Client: Here is the target, an acyl carrier protein from the Patescibacteria group: MTDTEILEEIKAIIEKQFGIEHENIEEDMELDQDLNITDLEIDDLISAIEYKYDIKIPEEKAADLVKVSDLVAYVYENINKTI

And here is the starting antibody Fv: VH: EVQLQESGPSLVKPSQTLSLTCSVTGDSRRVTFWSWIRKFPGNKLEYMGYINQRGITIYHPSLKSRISITRDTSKNQYYLQLNSVTTEDTATYYCASTRLGVWGAGTTVTVSS VL: DIVLTQSPATLSVTPGDSVSLSCRASQSVGTDLHWYQQKSHESPRLLIKYASRLMSGIPSRFSGSGSGTDFTLSINSVETEDFGMYFCQQDYNLILTFGGGTKLEIK

How does it sit?

Consultant: Every structure and binding effect here is computed, not measured. Antibody residues carry HC or LC, numbered sequentially along each chain; unprefixed residues are the target's. The heavy chain covers Q17, F18 and D44, with HC R54 salt-bridged to E41. The light chain lies against Y51 and pairs charges with K16, K52 and D54.

Client: Is binding diminished by LC Y50Q with LC L94Y?

Consultant: Yes, greatly, in the prediction. LC Y50 rests on Y51 and K52, and LC L94 on K16. The mutant has no reliable pose, so its contacts cannot explain the loss.

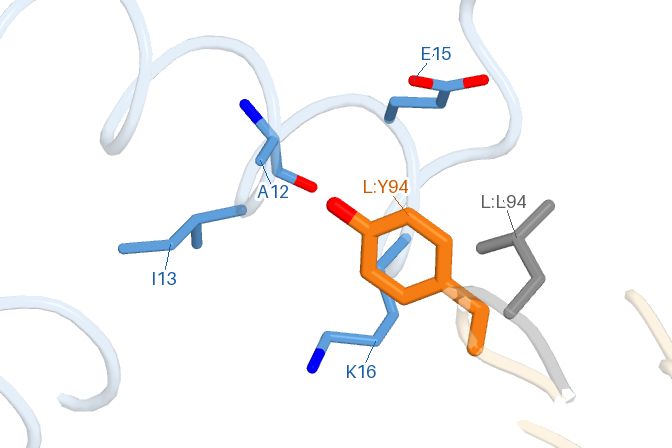
LC L94Y overlaid on the earlier pose near E15 and K16, with the old side chain gray, the new orange and target residues blue. Each close-up shows one of several predicted models, with close polar atoms joined by dashes; some don't hold up in repeat predictions, and the text doesn't count them.

Client: Should LC G30L with LC Y50Q keep, gain or lose binding?

Consultant: It is likely to lose binding. LC G30 has no steady contact to give up, but again the pose is uncertain. Both mutants replace LC Y50, though neither isolates it.

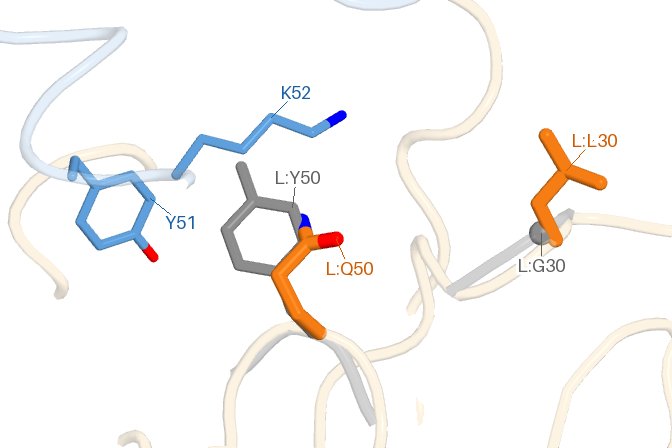
LC Y50Q and LC G30L overlaid on the earlier pose, with Y51 and K52.

Client: Categorise HC Q53L with LC N93G.

Consultant: Predicted affinity-enhancing, so this becomes the incumbent, the best design so far. HC L53 stays on D44 and trades F18 for E41. LC G93 gains a backbone hydrogen bond to K16, perhaps through glycine's flexibility. HC N52 and HC R54 add bonds to the target backbone, though LC L94 leaves K16.

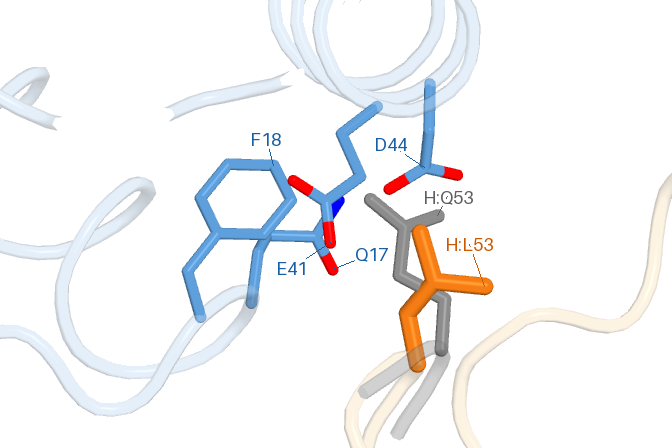
HC Q53L with Q17, F18, E41 and D44.

Client: Where does the mutant with HC T32N, HC R99N, LC G30L and LC Y92L land relative to the incumbent?

Consultant: Far above it in predicted binding, and all four carry forward. HC N32 moves its hydrogen bond from D44 to Q17. HC N99 gives up arginine's contacts with Q17, D44 and A48, keeping a backbone bond to Y51. LC L30 now lies against E5 and E9, and LC L92 against E9. The leucines may help by covering the glutamates' hydrocarbon stems, but no single mutation can be credited.

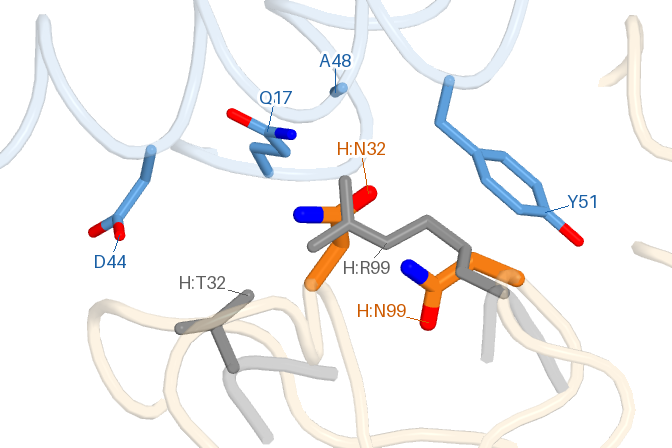
HC R99N and HC T32N with Q17, D44, A48 and Y51.

Client: Judge HC Y50H, HC R54F, LC L30F and LC Y50F together: does binding drop?

Consultant: Yes, the modelled drop is steep. HC H50 only grazes K16, while both light-chain phenylalanines preserve their contacts. HC F54 still touches E41 but cannot make arginine's salt bridge or its bond to the N36 backbone, a plausible cost.

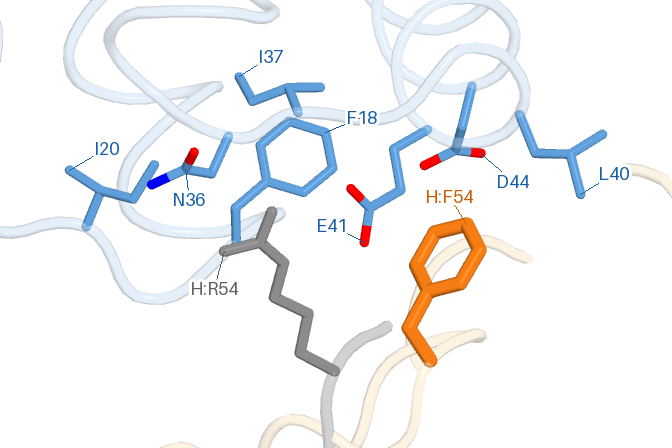
HC R54F with F18, N36 and E41.

Client: Is binding diminished by LC D32Y with LC L94Q?

Consultant: Yes, sharply, as computed. LC Y32 removes a like-charge approach to E9 and bonds to its backbone, and LC Q94 bonds to E15, where leucine merely rested. But the salt bridge to K52 disappears, which may outweigh both gains.

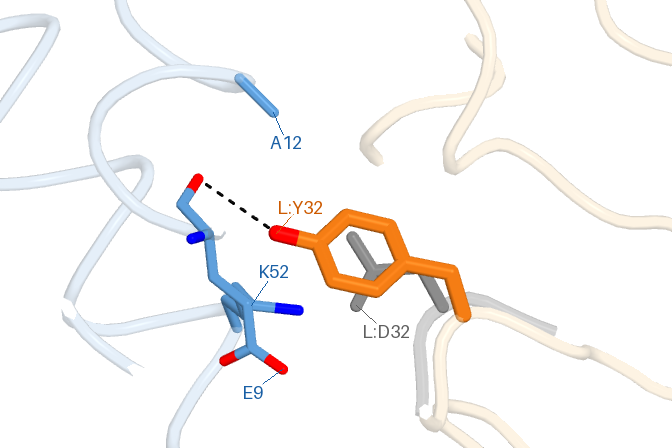
LC D32Y with E9, A12 and K52.

Client: Should HC L100E with LC L30K keep, gain or lose binding?

Consultant: It is likely to lose a great deal. HC position 100 only brushes Y51 either way. Lysine might seem suited to the acidic helix, yet LC K30 abandons E5 and E9 and scarcely reaches E8. The bridge from LC R53 to D54 also goes.

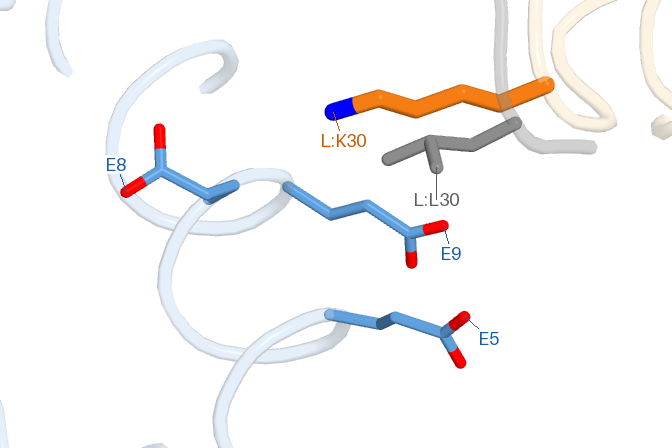
LC L30K with E5, E8 and E9.

Client: Categorise HC N52F with HC L53S.

Consultant: Strongly affinity-reducing, by prediction. HC N52 bonds to the backbone of K16 and Q17, and HC L53 lies against Q17 and D44. No dependable pose emerges, but phenylalanine's side chain cannot make those bonds, and serine offers less surface.

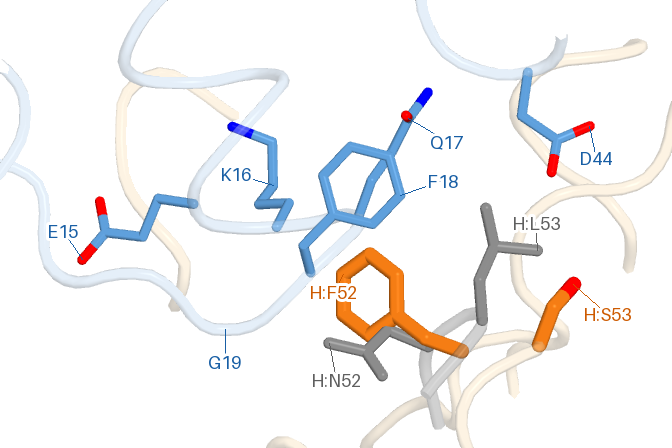
HC N52F and HC L53S overlaid on the earlier pose, with K16, Q17, F18 and D44.

Client: Where does HC R29F with HC N52D, LC L92A and LC L96R land?

Consultant: Far below the incumbent in predicted binding, with no trustworthy pose. HC R29 and LC L96 make only marginal contacts to begin with. Alanine shortens the side chain covering E9, and aspartate lacks asparagine's hydrogen-bond donor; either could matter.

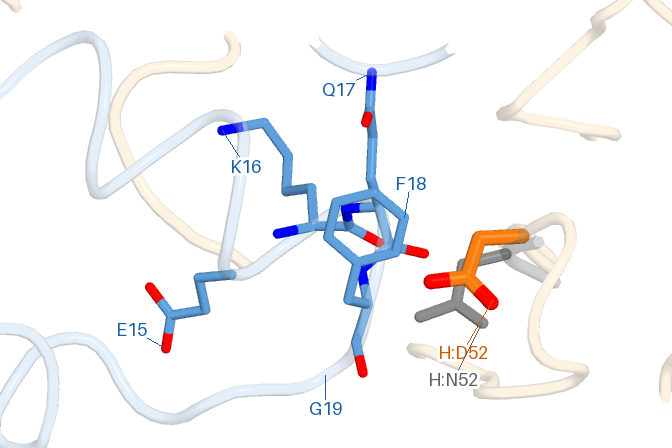
HC N52D overlaid on the earlier pose, with K16, Q17 and F18.

Client: Judge HC G101P with LC Y50Q: does binding drop?

Consultant: No, it is predicted to climb, making this the incumbent. LC Q50 leaves Y51 but hydrogen-bonds to K52, and LC T31 picks up M1 and E9. HC P101 hardly reaches Y51, though it may stiffen its loop. LC Y50Q also appears in two losing mutants, so its effect seems to depend on its surroundings.

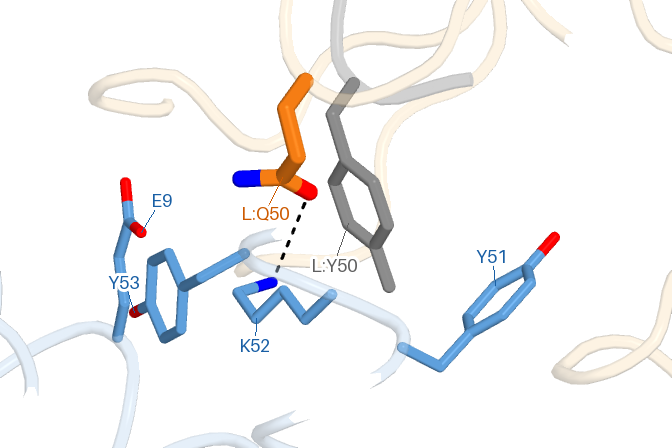
LC Y50Q with E9, Y51, K52 and Y53.

Client: Is binding diminished by HC R30N with HC N52D?

Consultant: Yes, heavily, in the model. HC R30's bond to S47 and HC N52's bonds to the K16 and Q17 backbone vanish, with nothing steady replacing them. Aspartate is nearly asparagine's shape, so the donor probably matters, although the two mutations are not separated.

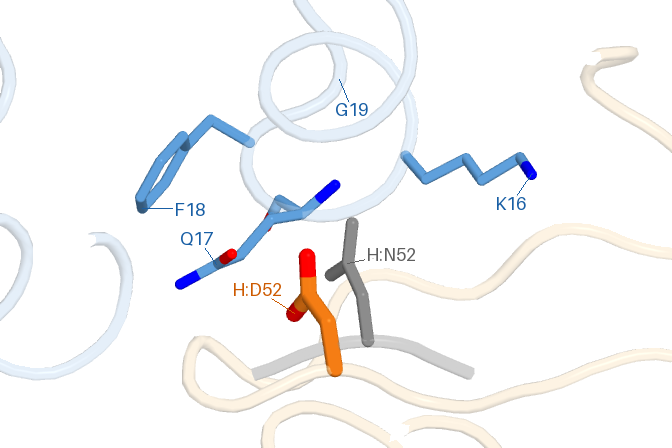
HC N52D with K16, Q17, F18 and G19.

Client: Should HC Y50N, HC L53I, HC N99R and LC D91N together keep, gain or lose binding?

Consultant: They are likely to lose binding. HC I53 extends to Q17, F18 and E41, HC R99 regains Q17 and A48, and LC N91 keeps the backbone bond to K16. Those additions apparently fail to compensate as HC N50 loses K16 and LC T31 loses M1 and its backbone bond to E9.

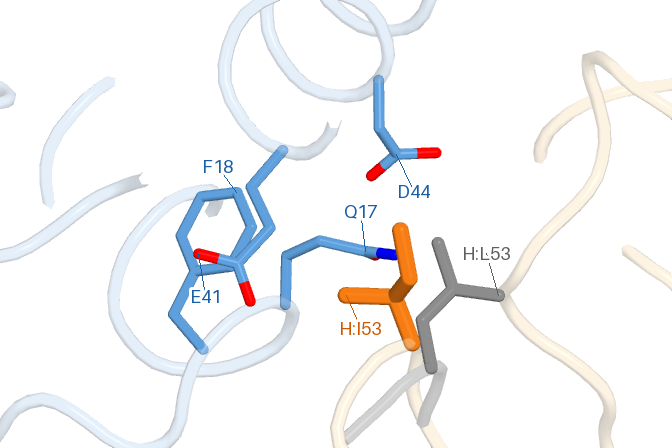
HC L53I with Q17, F18, E41 and D44.

Client: Categorise HC N52K with HC P101Y, LC Q50R and LC L94F.

Consultant: Predicted to be severely affinity-reducing. The replaced residues include those bonding to K16, Q17 and K52 and resting on E15. All four substitutes are larger, so crowding is possible, but the pose is too uncertain to tell.

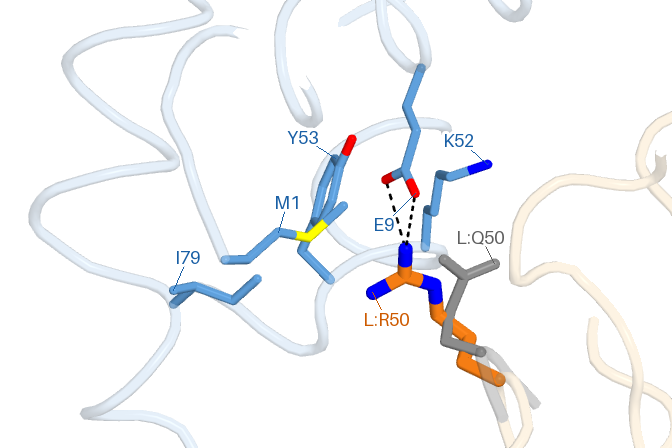
LC Q50R with E9, K52 and Y53.

Client: Where does HC R29N with LC Q50R land?

Consultant: On par in predicted binding, so the incumbent stays. HC position 29 remains marginal to D44. LC R50 loses the hydrogen bond to K52 but lies against it and Y53. That suggests arginine alone does not explain the previous collapse.

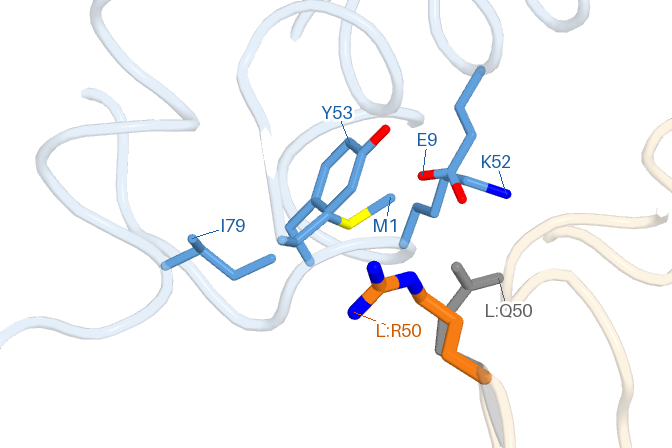
LC Q50R with E9, K52 and Y53.

Client: Judge HC N99H, LC Q50Y, LC L92Y and LC L94R together: does binding drop?

Consultant: Yes, a large drop is expected. HC H99 and LC Y50 gain contact with Y51, but the bond to K52 goes. LC Y92 trades E9 for a backbone bond to K16, and LC R94 hardly meets E15. LC T31 and LC D32 also loosen on E9, so reduced coverage of that helix may contribute.

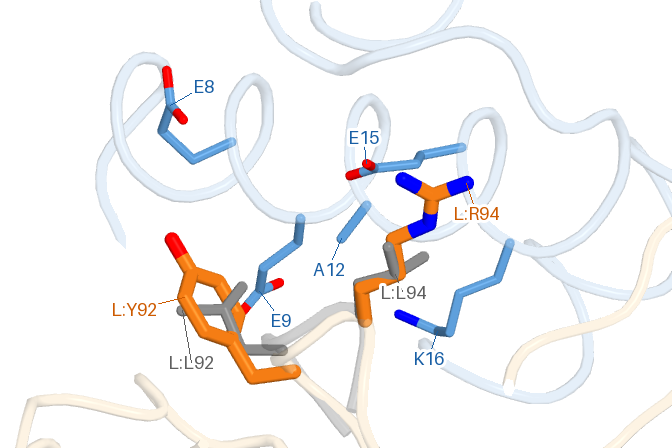
LC L92Y and LC L94R with E9, A12, E15 and K16.

Client: Is binding diminished by HC N32S with LC L92Y?

Consultant: No, it is predicted to be undiminished, and the incumbent stands. HC S32 stays on Q17 and adds a hydrogen bond. LC Y92 exchanges E9 for E8, A12 and a backbone bond to K16, so both positions seem to allow alternatives.

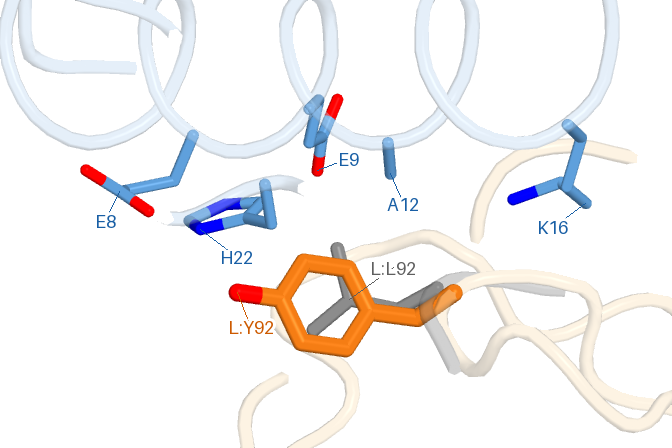
LC L92Y with E8, E9, A12 and K16.

Client: Which design is best overall?

Consultant: The one carrying HC T32N, HC Q53L, HC R99N, HC G101P, LC G30L, LC Y50Q, LC Y92L and LC N93G. Its predicted binding far exceeds the start's, with a confidently modelled interface: VH: EVQLQESGPSLVKPSQTLSLTCSVTGDSRRVNFWSWIRKFPGNKLEYMGYINLRGITIYHPSLKSRISITRDTSKNQYYLQLNSVTTEDTATYYCASTNLPVWGAGTTVTVSS VL: DIVLTQSPATLSVTPGDSVSLSCRASQSVLTDLHWYQQKSHESPRLLIKQASRLMSGIPSRFSGSGSGTDFTLSINSVETEDFGMYFCQQDLGLILTFGGGTKLEIK

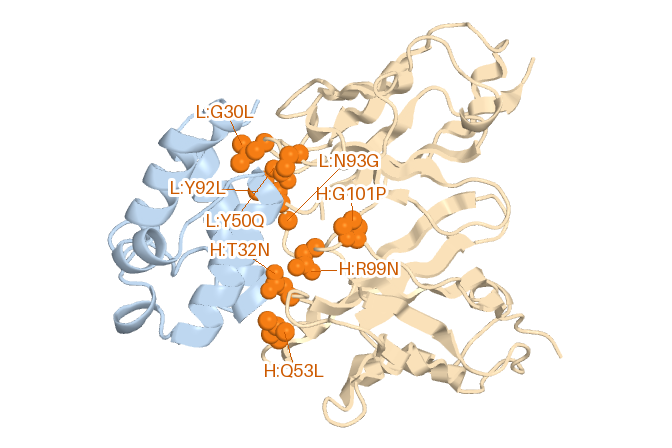
The final complex, with the target pale blue, the antibody pale orange and side chains that differ from the start as orange spheres.

Client: What does this target want from a binder?

Consultant: The predictions favor hydrogen bonds to the backbone from K16 to F18, supplied by HC N52 and HC R54, with HC Y50 against K16 and HC L53 against D44. They favor matched charges: HC R54 for E41, LC D32 for K52, and LC K49 and LC R53 for D54. Along the acidic helix they favor leucine, with LC L30 on E5 and E9 and LC L94 on E15.

There is latitude for asparagine or serine at HC 32, glutamine or arginine at LC 50, and leucine or tyrosine at LC 92. Avoid replacing HC N52 or LC L94, trading salt bridges for aromatic rings, or assuming that a positive residue will find a nearby glutamate. Each accompanies large predicted losses, though always alongside other mutations.